Editing a nanobody against a DUF5678 domain-containing protein

The surface covered by our nanobody had two main parts: a helix near the start of the target chain, and a stretch of loop and short helix near its end, where charged and nonpolar side chains mingled. The target was a DUF5678 domain-containing protein from Omnitrophica WOR_2 bacterium GWA2_47_8. Every structure and binding outcome here was computed, and none was tested by experiment.

The target sequence: MQKHSHALDWMSAHPEEVDKHGGKWVAVTDGGIVASGDSLPEVSSVLRRKGMKLDDVMVMKVPRKDEEMLAFT

The starting nanobody: QVQLVESGGGLVQTGDSLRLSCAASGRTFSNYLVGWFRQAPGKERELVAAIRSDGSRTYYADFAKGRFTISRDNAKNMLYLRMSSLKPEDTAVYYCAALALQSIYLRAEYYAYWGQGTQVTVSS

Residues are numbered straight along each chain, without an antibody numbering scheme. At the outset, the binder's CDR1 lay against target D9, S12 and A13, while CDR3 reached from target L8 across to P63, E68 and M69. Each variant was built on the best design so far, the incumbent, and every edit was to the binder.

We began in CDR1 with N31→L + Y32→H, which was predicted to be detrimental to binding relative to the starting design. N31 had rested on target S12 and A13, while Y32 touched S12 and hydrogen-bonded to both the side chain and backbone of D9. The variant had no reliable pose, and the two edits could not be judged separately.

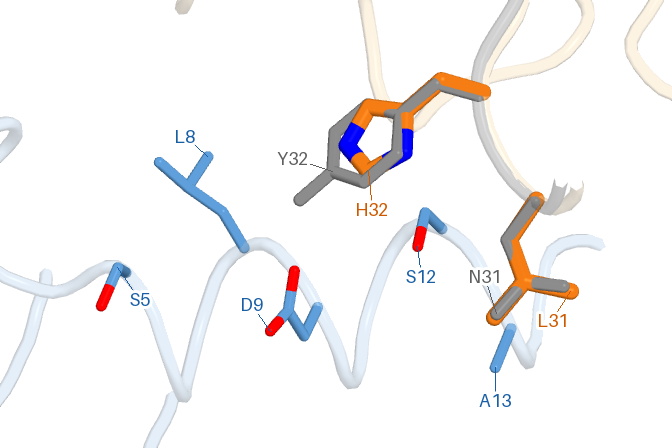
N31→L + Y32→H overlaid on the earlier pose near target D9, S12 and A13, with old side chains gray, new ones orange and target residues blue. The close-ups each come from a single predicted structure, whose polar contacts are dashed; a bond that most other predictions lack is treated as absent in the text.

Y32→D alone lost to the incumbent on predicted affinity, and could not be placed with confidence. Aspartate is much shorter than tyrosine, so it probably could not reproduce the hydrogen bonds, and it would bring a negative charge toward the already acidic target D9.

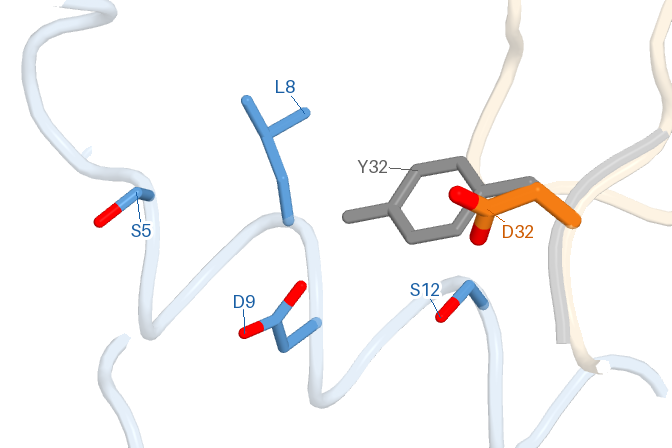
Y32→D overlaid on the earlier pose, with target L8, D9 and S12.

N31→G underperformed the incumbent in the prediction, again without a dependable pose. Glycine left no side chain to meet target S12 and A13, and may also have loosened CDR1.

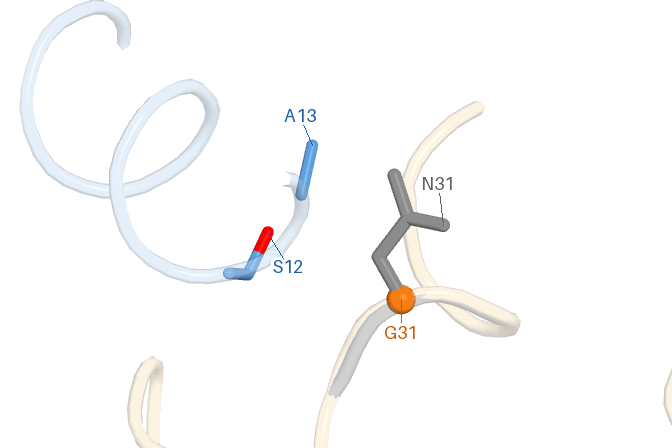
N31→G overlaid on the earlier pose, with target S12 and A13.

In CDR3, Y110→N was likely detrimental to modelled binding. The tyrosine had only grazed target P63, so its contacts did little to explain why the variant found no convincing pose. Perhaps the ring supported the loop itself.

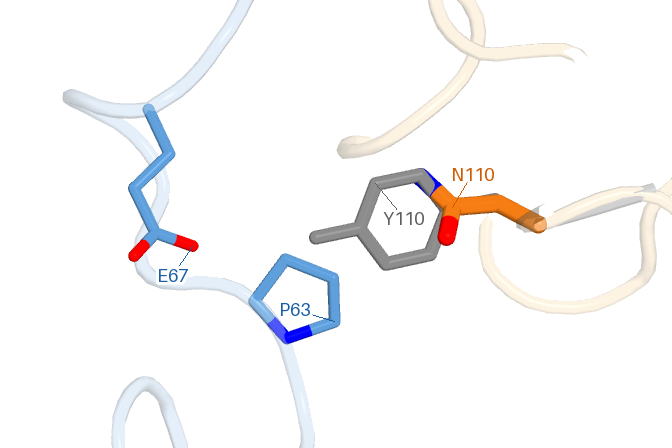
Y110→N overlaid on the earlier pose, with target P63 and E67.

The I104→D variant lost on computed affinity, and its placement was uncertain. This CDR3 isoleucine had leaned on target M69 while its backbone hydrogen-bonded to E68. A carboxylate was plausibly a poor neighbor for both the methionine and the glutamate.

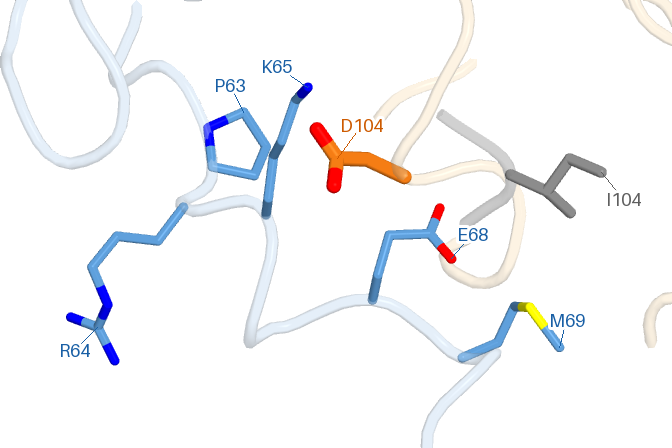
I104→D overlaid on the earlier pose, with target P63, E68 and M69.

S103→V + Y105→R, both in CDR3, was predicted to outperform the incumbent. Serine had touched only target E68, whereas valine also reached P63. At binder position 105, arginine kept the tyrosine's contact with P63 but gave up the one with E68. Valine may have supplied a better nonpolar partner for the proline, and arginine a charge suited to the acidic surroundings, but neither edit was tested alone. Both were carried forward.

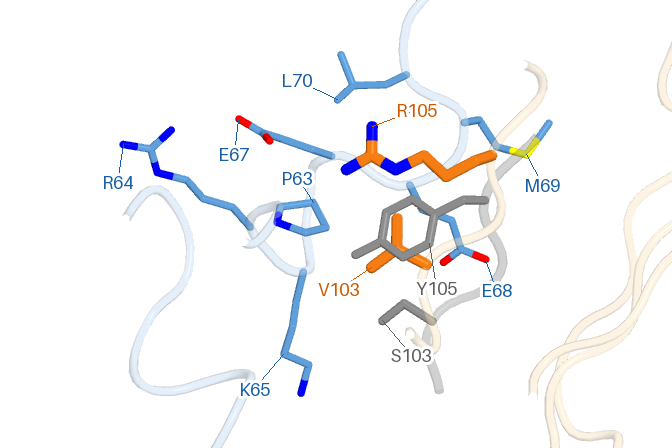
S103→V + Y105→R beside target P63, E67 and E68.

A100→G, also in CDR3, was expected to be highly detrimental to binding relative to this new incumbent. The alanine's methyl group had sat against target L8, and without it no trustworthy pose emerged. Losing that small hydrophobic contact, freeing the backbone, or both could account for the drop.

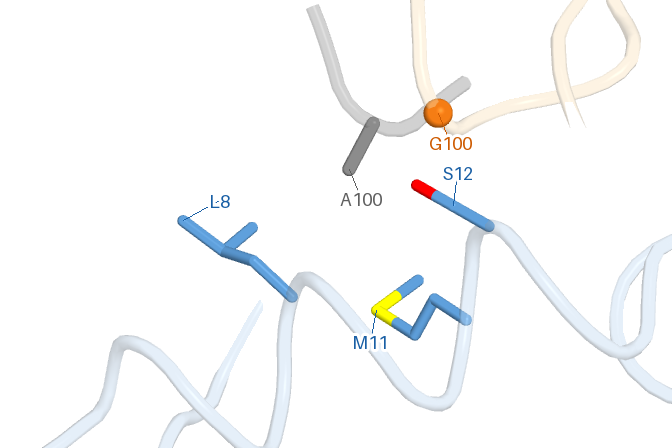
A100→G beside target L8, M11 and S12.

The I104→P variant lost on predicted affinity. In this incumbent, the isoleucine's contact was with target M69; proline met L70 and F72 instead, and the binder shifted. Elsewhere, binder Q1 left target M1, and binder A112 and Y113 both lost hold of target Q2. Proline's constraint on the backbone may have reshaped CDR3, with effects across the interface.

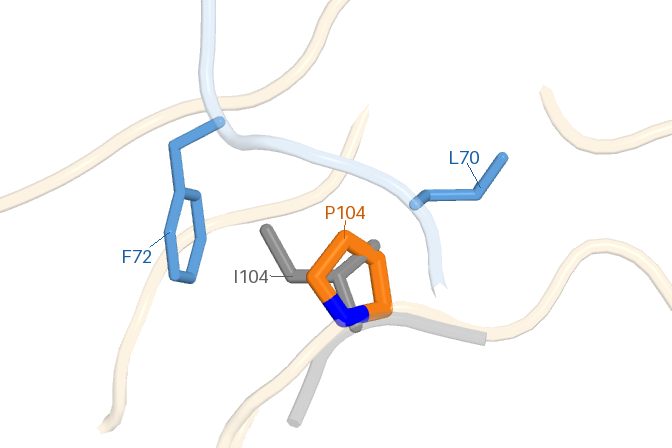
I104→P near target L70 and F72, with the old binder overlaid on the new pose.

In CDR2, Y59→L outperformed the incumbent in the modelling. Tyrosine had lain against target M69, while leucine met F72. Binder I104 regained its backbone hydrogen bond to target E68 and also nestled against that residue, and binder L106 picked up target A71. The smaller, wholly nonpolar side chain seemed to let the target's tail settle against CDR3. L59 joined V103 and R105 in the incumbent.

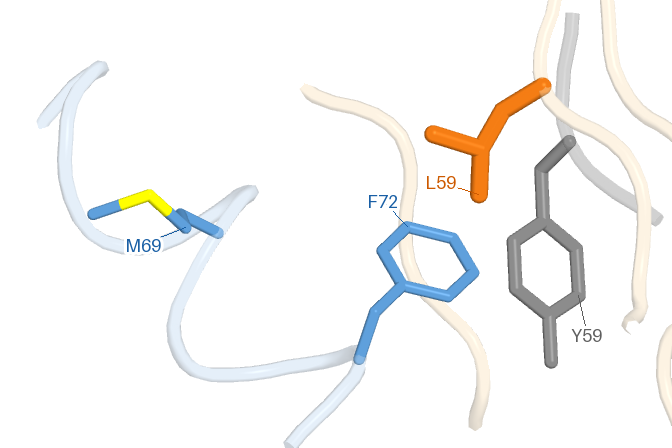
Y59→L beside target M69 and F72.

V103→F was predicted to be strongly detrimental to binding. Valine had by now been fitting among target P63, K65 and E68. Phenylalanine kept K65 and E68 but exchanged P63 for D19. Binder L101 also lost target M11, and binder R105 lost a salt bridge it had formed with target E67. The ring was probably too bulky for this spot and displaced its neighbors.

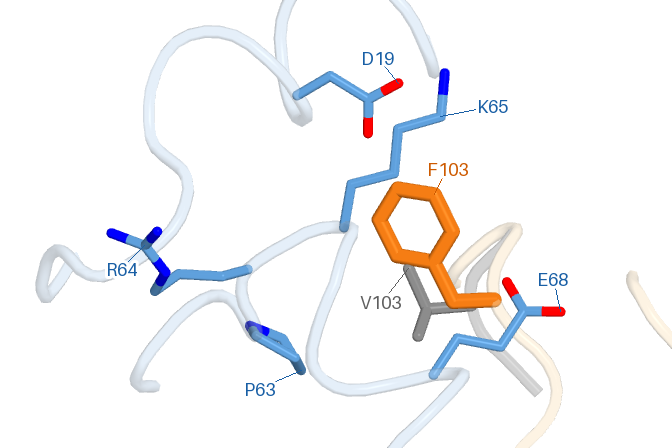
V103→F among target D19, P63, K65 and E68.

The L101→I variant won on computed affinity. This CDR3 leucine had touched target M11, M60 and P63, and isoleucine kept only the latter two, so the contacts alone did not explain the gain. Branching closer to the backbone may have steadied the loop or improved the fit on this hydrophobic patch. I101 was kept, alongside L59, V103 and R105.

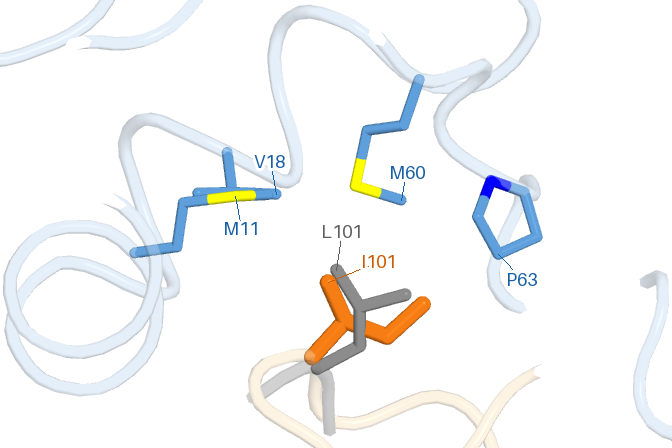
L101→I beside target M11, M60 and P63.

R57→Y, in CDR2, fell far short of the incumbent in the prediction. Arginine had formed a salt bridge with target E68. The tyrosine ended up against D9 and S12, on the other part of the site, as the binder moved and its I101 came away from target M60. The charge pair had apparently helped to set the binder's orientation.

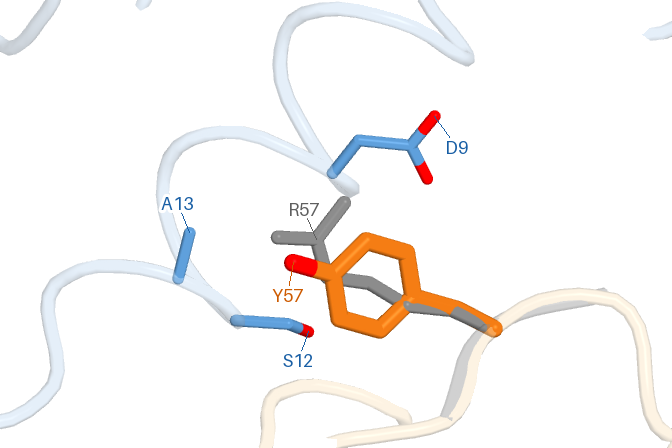
R57→Y near target D9, S12 and A13, with the old binder overlaid on the new pose.

At the end of CDR3, Y113→R was likely very detrimental to modelled binding. Tyrosine had rested on target Q2 and L8, but arginine only brushed Q2, S5 and L8. Three hydrogen bonds went too: binder T28 to target D9, binder Y32 to the backbone of target L8, and the backbone bond between binder A112 and target Q2. A flexible, charged chain seemed a poor substitute for a flat ring against the leucine.

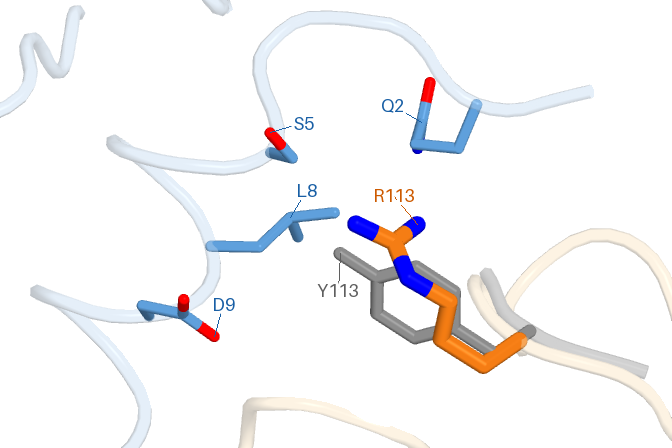
Y113→R beside target Q2, S5, L8 and D9.

The R52→S variant lost heavily on predicted affinity and had no credible pose. This CDR2 arginine had made another salt bridge to target E68, although it also lay near the like-charged target K65. Serine removed both the charge and most of the side chain, and this variant could not tell us which mattered.

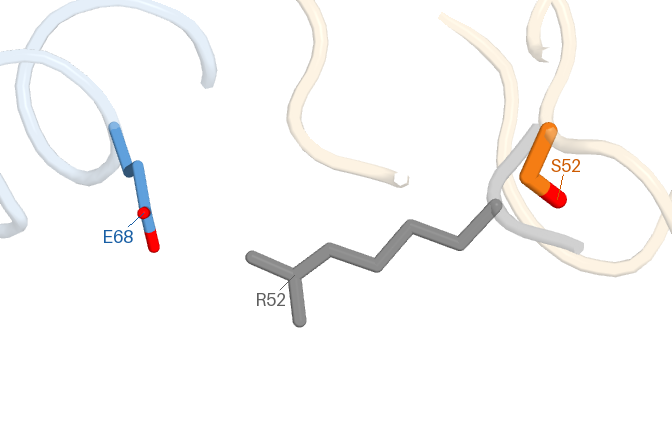
R52→S beside target E68.

R52→I roughly matched the incumbent in the prediction, and was not adopted. Isoleucine made no consistent contact with the target, so the salt bridge to E68 appeared dispensable, perhaps because losing it also relieved repulsion from K65. Set beside serine, this suggested that bulk at binder position 52 mattered more than charge, possibly to support the neighboring loops.

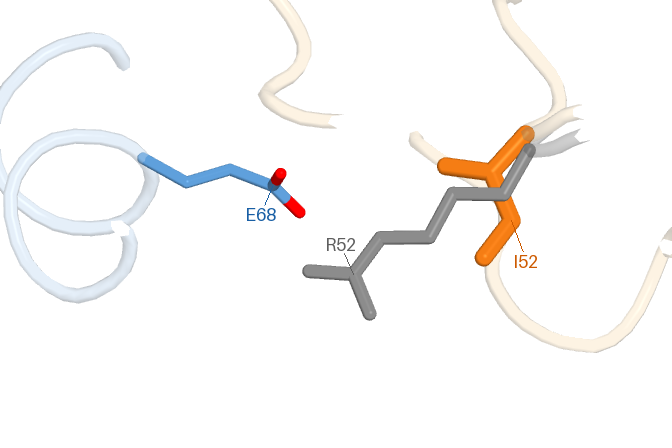
R52→I beside target E68.

I104→H was expected to be severely detrimental to binding. Isoleucine had both lain against target E68 and bonded to it through the backbone; with histidine, the pose became unreliable. Since aspartate and proline had also fared worse, the position seemed to need a branched hydrophobic side chain on an ordinary backbone.

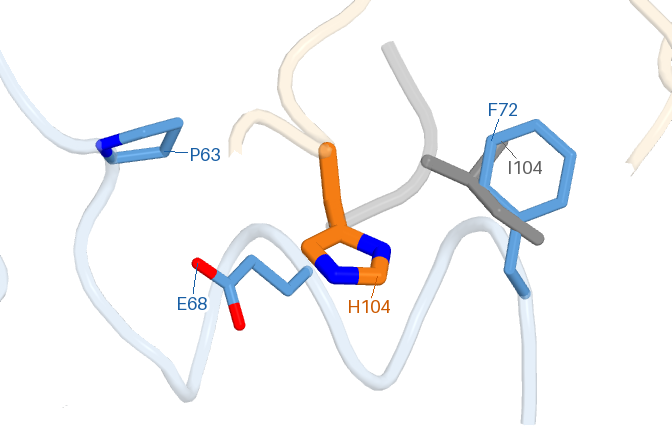
I104→H beside target P63, E68 and F72.

The Y32→G + L106→Q variant lost by a wide margin on computed affinity, and no firm pose was found. Y32 had been hydrogen-bonding to target D9 and the backbone of L8, as well as touching S12, while L106 in CDR3 lay against target M69 and F72. One edit removed a polar anchor and the other put an amide on a hydrophobic patch, so either or both could have been responsible.

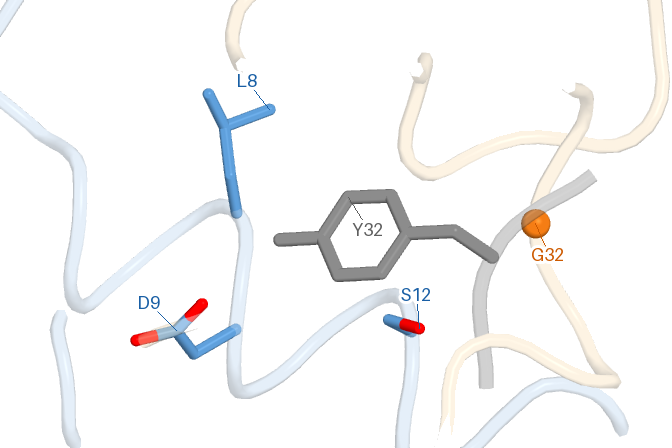
Y32→G beside target L8, D9 and S12.

Y113→W greatly underperformed the incumbent in the modelling. Tryptophan kept the tyrosine's contact with target Q2 but traded L8 for S5. Binder T28 let go of target D9, and binder Y32 lost its bond to the backbone of target L8. Aromatic character was evidently not enough. As with arginine, a poorer fit against L8 came with a weaker CDR1 grip on the same helix.

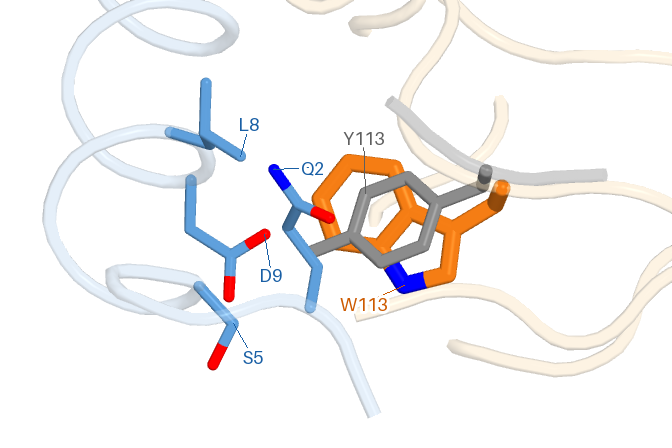
Y113→W beside target Q2, S5, L8 and D9.

The best design overall therefore carried Y59→L + L101→I + S103→V + Y105→R. It was predicted to bind far better than the starting nanobody, with a confidently modelled interface. In that model, binder L59 lay against target L70 rather than F72, and binder R105 touched P63 without the salt bridge to E67, so those particular pairings looked changeable.

Its sequence: QVQLVESGGGLVQTGDSLRLSCAASGRTFSNYLVGWFRQAPGKERELVAAIRSDGSRTLYADFAKGRFTISRDNAKNMLYLRMSSLKPEDTAVYYCAALAIQVIRLRAEYYAYWGQGTQVTVSS

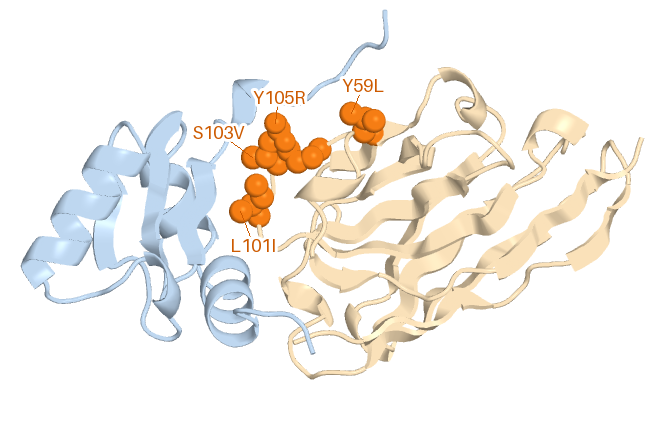
The whole final complex, with the target pale blue, the binder pale orange and side chains that differ from the start as orange spheres.

So what did this target want from a binder? On the helix bearing target L8, D9 and S12, the predictions favored keeping the original residues: Y32 for hydrogen bonds, alongside T28, with N31 against the serine, and A100 and Y113 against the leucine. On target M60 and P63, they favored compact, branched hydrophobic side chains, I101 and V103, the valine having arrived together with R105. Around target E68, they favored a positive charge at binder position 57, isoleucine at 104, and a substantial side chain at 52 that did not have to be charged. The target's nonpolar tail, from M69 to F72, was met by leucines at binder positions 59 and 106, though 106 was never edited alone.

The predictions argued against aspartate beside target D9 or E68, glycine at binder position 31 or 100, and proline or histidine at 104. They also disfavored oversized rings at 103 and 113, arginine at 113, tyrosine at 57, and shrinking R52 to serine or Y110 to asparagine, even though Y110 scarcely met the target.